Q: What is the target, and where does the binder sit?

A: The target is the hydrogenase maturation factor HypA from Planctomycetota. The site is a largely helical surface, with hydrophobic side chains flanked by acidic residues and a loop. All structures and binding effects here are predictions; none of these binders has been made or tested.

Q: The target sequence is: MHELSIALSILDMAEEEAERRGGRIVAVHLKLGPLSGVVARALASAYEMAREGTPLDQAELVIEEVPIVAYCATCDVEHLPDAFDLRCPGCGAPTPTIRGGRELEIVALEIVS

The starting 73-residue minibinder is: SREELERKLSEIMAKFGINEPQLIILSAYVSAYKNGTLTEKMREQFRRLFRNNFKKFSKEQVQAMIETMKRIL

Predicted starting complex, target first:
């Protein structure tokens, strides 16, 4: 399952950072978009399984789900489309340029020394 | 075929008497192994996962699960 592999990668990166700073991680903050191919609940379940017996055994995974963001070049604005309707609500032009919704990234680590 | 894959995964669960979390670990390991994406750090992580979740099985039984999964994936 790719969510378990992602959870393992998150733990590895967080453990490396904690070693570098000499602290203990208490929370991992992740930004997650619907176009990432990752299901938030599946990732959370995989993380719970993967953290057992690691220094992050008590570290919370905090997932912020963020929306799809499309860009209208005609109006020079961003909009939040339906998943299957990428037309600008102002002018009706197609907006194939995606500026948000693919996120799968650690945005913060809460560390105590 | 996805439907055939799901049937074969269910057969592994029944054959070896493992639950869904154990199947997830097994399939993730075999996938990473076959795709050549298994780093030294990932090997350590999987050793922990197998140790924590397959306590009732011998090393020979776990190896048999791995070999069976390799033929499916």
């Amino acid at each position: 399952m790719h969510e378990l592999s992602i959870a393992l990668s998150i733990l590895d990166m967080a453990e490396e950072e904690a070693e570098r700073r000499g602290g203990r991680i208490v929370a991992v903050h992740l930004k997650l978009g619907p176009l990432s191919g990752v299901v938030a609940r599946a990732l959370a379940s995989a993380y719970e399984m993967a953290r057992e017996g690691t220094p992050l055994d008590q570290a919370e995974l905090v997932i912020e789900e963020v929306p799809i963001v499309a860009y209208c070049a005609t109006c020079d604005v961003e909009h939040l489309p339906d998943a299957f309707d990428l037309r600008c609500p102002g002018c009706g032009a197609p907006t194939p340029t995606i500026r948000g919704g693919r996120e799968l990234e650690i945005v913060a680590l809460e560390i105590v020394s | 075929s996805r439907e055939e894959l799901e049937r074969k995964l269910s057969e592994i669960m029944a054959k070896f008497g493992i639950n869904e979390p154990q199947l997830i670990i097994l399939s993730a390991y075999v996938s990473a192994y076959k795709n050549g994406t298994l780093t030294e750090k990932m090997r350590e992580q999987f050793r922990r996962l197998f140790r924590n979740n397959f306590k009732k099985f011998s090393k020979e039984q776990v190896q048999a699960m791995i070999e069976t999964m390799k033929r499916i994936l």

Round 1 makes the binder changes I24V, I25V and L49E. What happens?

A: I24 rests on target L4, I25 on target M49, and L49 on both plus L8. Computed binding goes down sharply, with no reliable pose. Burying a charge among hydrophobic residues is a likely cost, though the shorter valines may contribute.

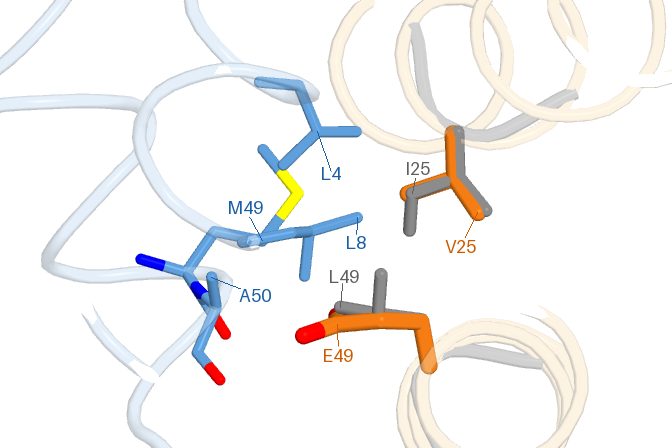
L49E and I25V overlaid on the earlier pose, with old side chains gray, new ones orange, and target L4, L8 and M49 blue. Each close-up shows one of several predicted models, with close polar atoms joined by dashes; a bond that most other predictions lack is treated as absent in the text.

Q: What about A28V, Q45N and R48H in round 2?

A: A28 touches target L4, and Q45 hydrogen-bonds to target L8's backbone. R48 bonds to the backbone of target A50 and E52 and lies against G53 and T54. Predicted affinity is far lower, and the placement is uncertain. Asparagine and histidine may be too short for those bonds.

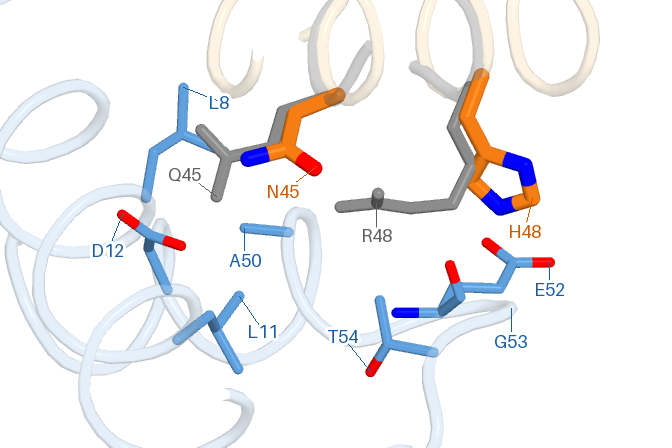
R48H and Q45N overlaid on the earlier pose, near target L8, A50 and E52.

Q: And F46V alone in round 3?

A: F46 leans on target L8. The variant is predicted to bind much more weakly, without a clear docking position. Valine probably leaves a gap where the ring sat.

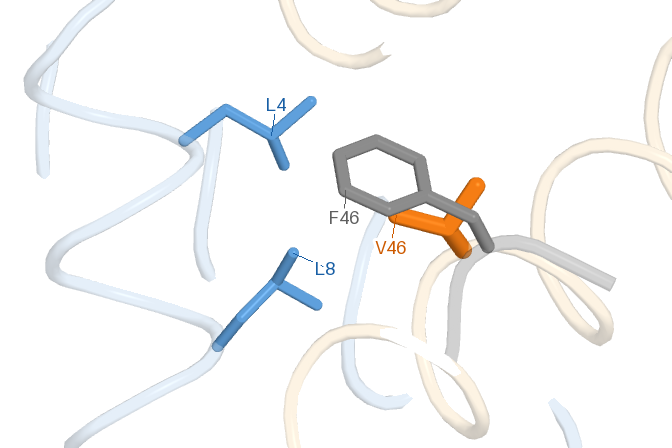
F46V overlaid on the earlier pose, beside target L4 and L8.

Q: Round 4 pairs I25N with F46M. How does that fare?

A: The original residues cover target M49 and L8, respectively. The pair is predicted to destabilize the complex greatly, leaving no trustworthy contacts. Asparagine is polar and methionine lacks a rigid ring, so either could loosen the hydrophobic packing.

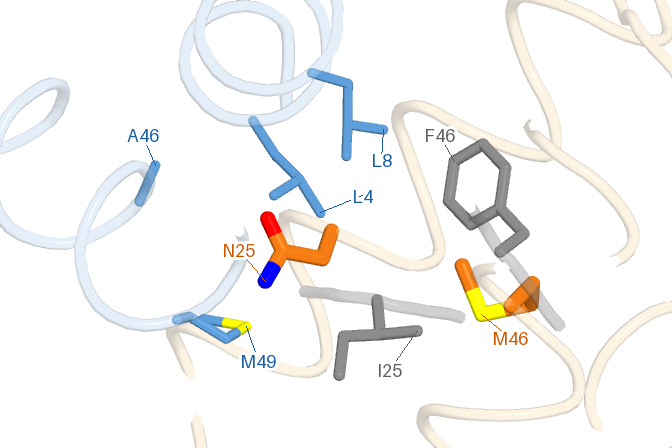
F46M and I25N overlaid on the earlier pose, near target L8 and M49.

Q: What does L49F do in round 5?

A: L49 nestles among target L4, L8 and M49. Computed binding goes down steeply, and no dependable pose emerges. Phenylalanine is hydrophobic too, which suggests that size and shape also matter here.

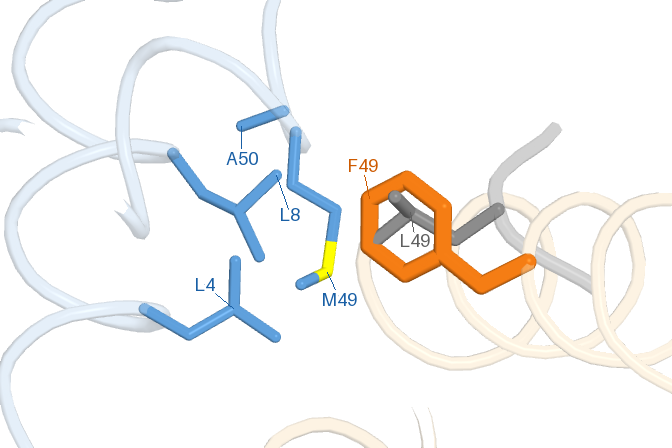
L49F among target L4, L8 and M49.

Q: Round 6 brings Q45R, R48H and K59E. What follows?

A: Q45 contacts target L8, R48 holds the target loop around E52, and K59 has no lasting target contact. Predicted affinity is lower, with the pose unresolved. Losing R48's backbone bonds is plausible, but the effects cannot be separated.

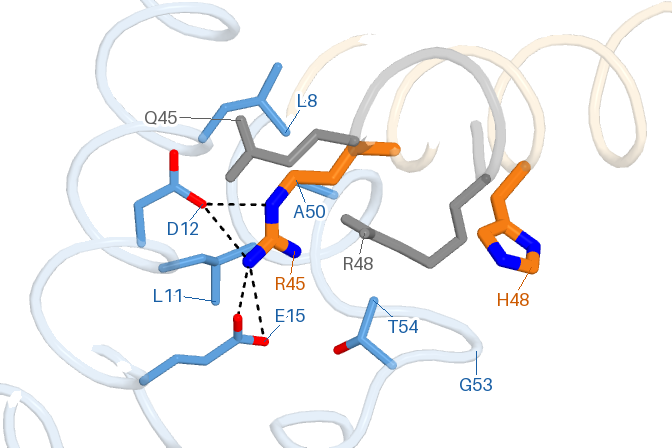
Q45R and R48H near target L8, D12, A50 and G53.

Q: How about P21W and R48T in round 7?

A: P21 only grazes target M49, while R48 lies along the loop. This design is predicted to bind more weakly and has no settled placement. Threonine probably cannot match arginine's reach, though the bulky tryptophan could also interfere.

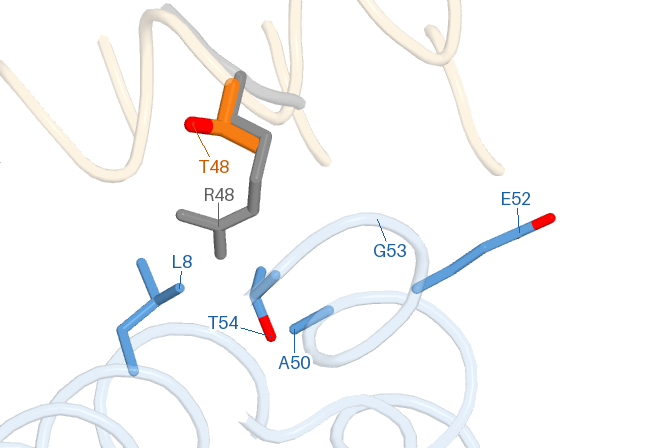
R48T beside target A50, E52, G53 and T54.

Q: And P21M by itself in round 8?

A: This replaces the same proline at the edge of target M49. Computed binding goes down. With no reliable pose, the contacts do not explain why.

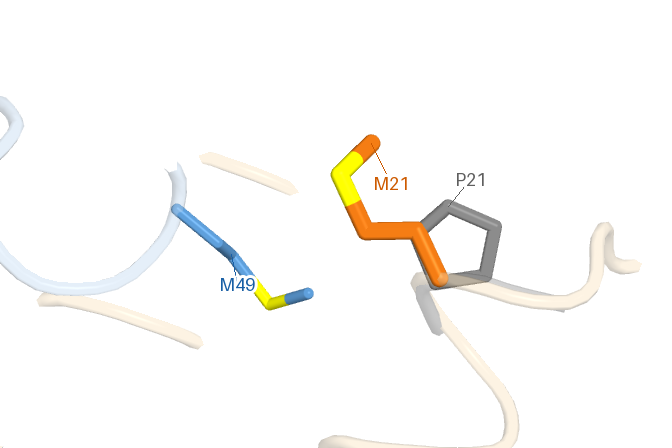
P21M beside target M49.

Q: Round 9 tries M42R and E44R. What is predicted?

A: Neither original residue, both on binder helix 3, touches the target consistently. Predicted affinity is higher, so this replaces the starting design as the current lead. R42 lies against target L8 and forms a salt bridge with D12, while binder Q45 shifts its hydrogen bond from L8's backbone to D12. Arginine's long stem and charged tip seem suited to this border between hydrophobic and acidic surface. R44 finds no steady partner, although neither change is isolated.

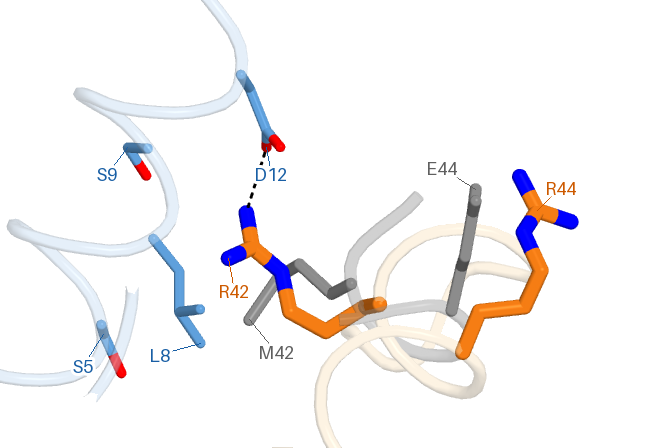
M42R and E44R with target S5, L8, S9 and D12.

Q: What comes of adding S27P and R48V in round 10?

A: S27 touches target M1, and R48 bonds to the backbone of target A50 and E52. The changes are predicted to destabilize the complex relative to the current lead. P27 still meets M1 and binder I24 picks up target M49, but V48 merely brushes the loop. The lost bonds may be responsible, and proline may also strain helix 2.

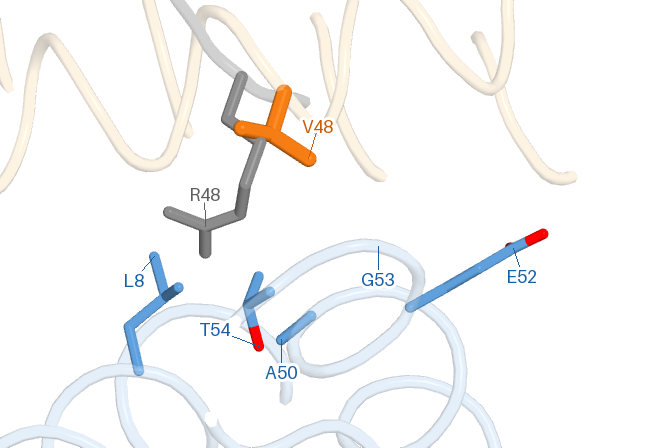
R48V near target E52, G53 and T54.

Q: Round 11 combines A28F and N52H. What happens?

A: A28 sits against target L4, and binder N52 against target E52. Predicted affinity is much lower, with no convincing pose. A ring may not fit in alanine's space, though the histidine could share the blame.

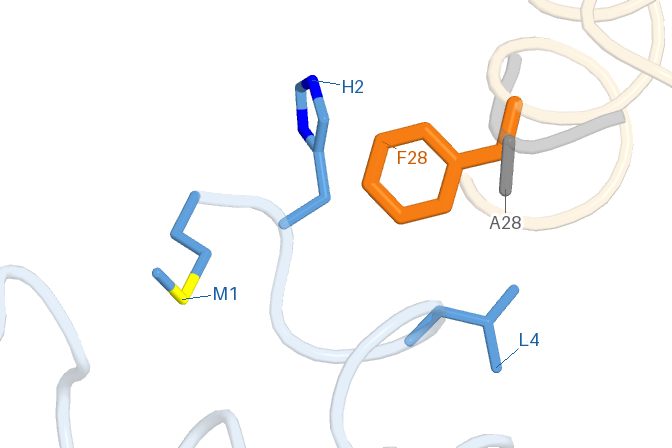
A28F beside target M1, H2 and L4.

Q: What about Q45H in round 12?

A: Q45 rests on target L8 and hydrogen-bonds to D12. The variant is predicted to bind more tightly, and H45 joins the current lead, keeping both contacts. Binder K41 trades salt bridges with target D12 and E15 for one with E16, and binder R42 swaps its D12 bridge for a bond to target S5's backbone. The stiffer ring may fit better, or the benefit may come from these rearranged neighbours.

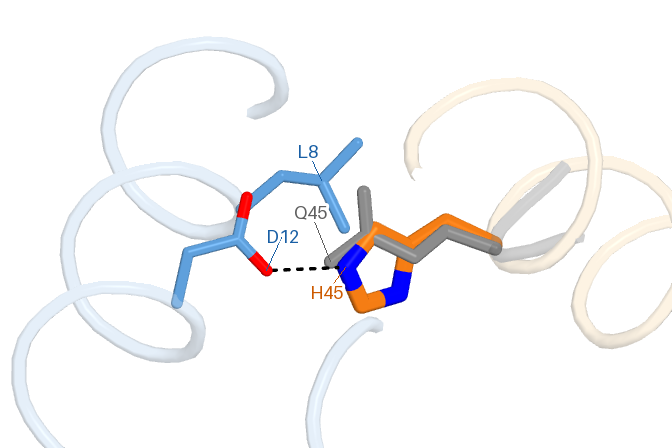
Q45H with target L8 and D12.

Q: Round 13 makes R2E, N52R and N53H. How does it fare?

A: Binder R2 has no steady target partner, N52 bonds to target E52's backbone, and N53 skims target M49. Computed binding goes up, and all three changes enter the current lead. R52 forms a salt bridge with target E52, while H53 hydrogen-bonds to that glutamate and rests on M49. Binder E2 stays out of contact. Fuller engagement of the glutamate probably helps, but no single change can be credited.

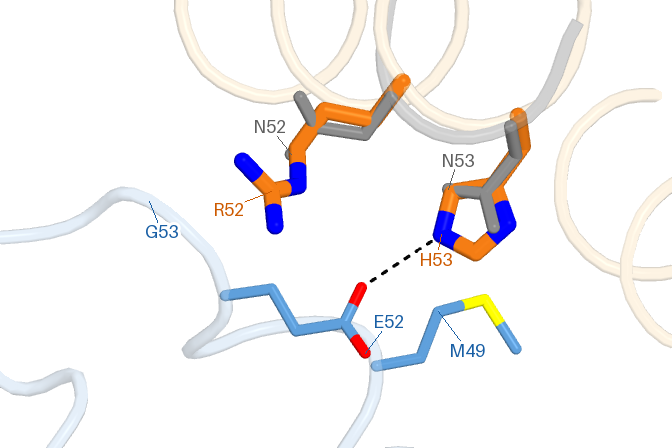
N52R and N53H near target M49, E52 and G53.

Q: And A28I, K41Y and F46I in round 14?

A: A28 meets target L4, F46 meets target L8, and K41 lies on target D12 while pairing with E16. The design is predicted to bind far more weakly, and its placement is unclear. Crowding, a lost charge and a lost ring could each contribute.

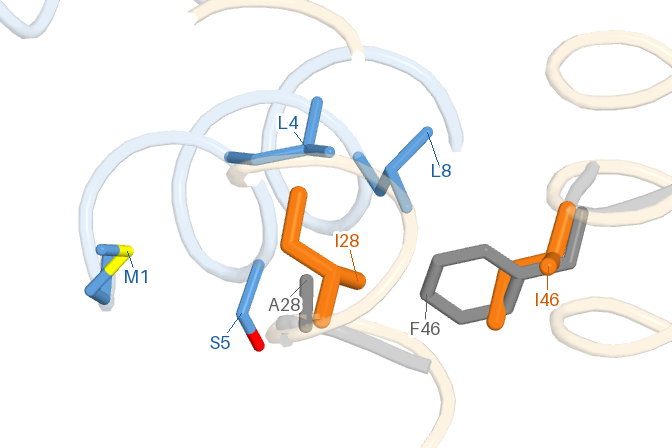
A28I and F46I overlaid on the earlier pose, near target L4 and L8.

Q: Round 15 pairs I12L with H45Q. What follows?

A: Binder I12 makes no regular target contact, while H45 engages target L8 and D12. Predicted affinity is lower. Q45 keeps both contacts and binder K41 regains bridges to target D12 and E15, but binder R42 loses its bond to target S5. This fits round 12's preference for histidine, although L12, still off the interface, may matter too.

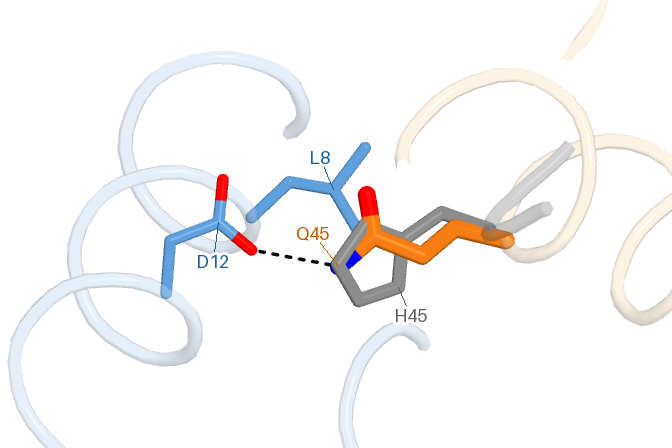
H45Q with target L8 and D12.

Q: What does A28G do in round 16?

A: A28's methyl group touches target L4. Computed binding goes down. Glycine loses that contact, although binder F46 now reaches L4 and binder I24 reaches target M49. The methyl probably fills a small space, and alanine also supports a helix better.

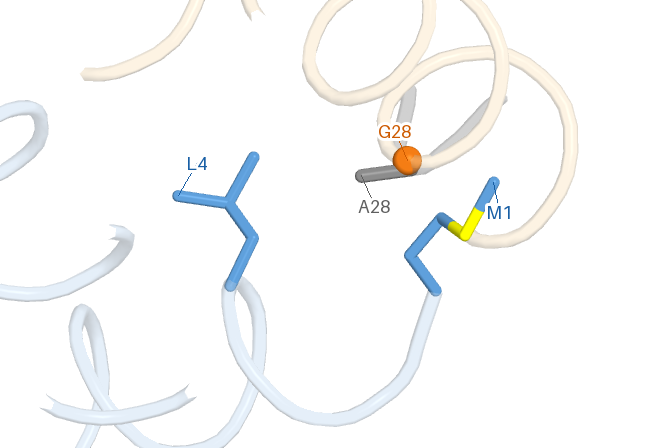
A28G beside target M1 and L4.

Q: And R48H alone in round 17?

A: R48 bonds to the backbone of target A50 and E52 and covers G53 and T54. The change is predicted to destabilize the complex severely, leaving no credible pose. Histidine probably lacks the reach and hydrogen-bond donors to hold the loop, consistent with the other replacements here.

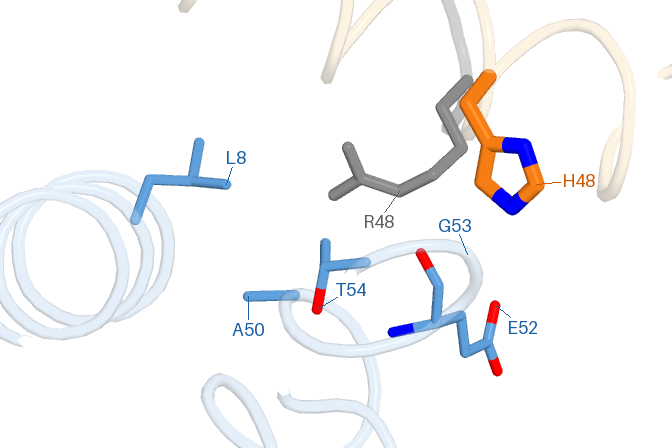
R48H near target A50, E52, G53 and T54.

Q: Which design is best overall?

A: The lead from round 13, carrying R2E, M42R, E44R, Q45H, N52R and N53H. Its predicted affinity is far higher than the starting design's, and its interface is modelled with confidence.

Its sequence is: SEEELERKLSEIMAKFGINEPQLIILSAYVSAYKNGTLTEKRRRHFRRLFRRHFKKFSKEQVQAMIETMKRIL

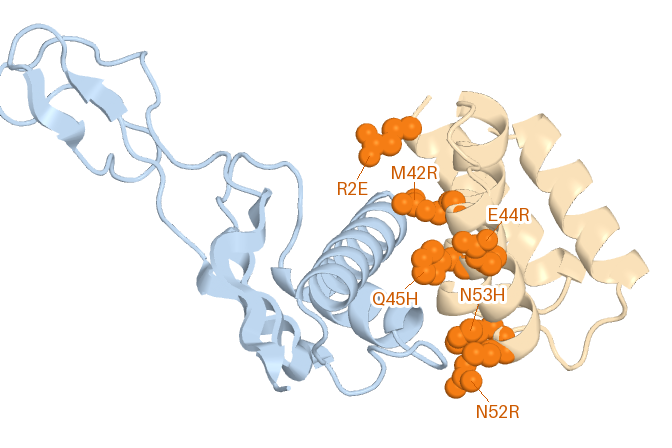
The whole final complex, with the target pale blue, the binder pale orange, and side chains that differ from the start as orange spheres.

Q: So what does this target want from a binder?

A: The predictions favor a closely fitted hydrophobic centre, with binder I24, I25, A28, F46 and L49 covering target L4, L8 and M49. Among the residues tried, that means alanine at 28, an aromatic ring at 46 and leucine at 49.

Around it, they favor basic and hydrogen-bonding side chains. On one side, binder K41 pairs with target E16 and binder H45 bonds to target D12, while binder R42, in the final model, bridges to D12 and bonds to S5 and S9. On the other, binder R48 holds the backbone of target A50 and E52, and binder R52 and H53 engage that same glutamate.

Single changes argue against methionine at binder position 21, glycine at 28, valine at 46, histidine at 48 and phenylalanine at 49. Combined changes suggest, less firmly, avoiding bulk at 28, other short side chains at 48, and polar or charged residues in the hydrophobic centre.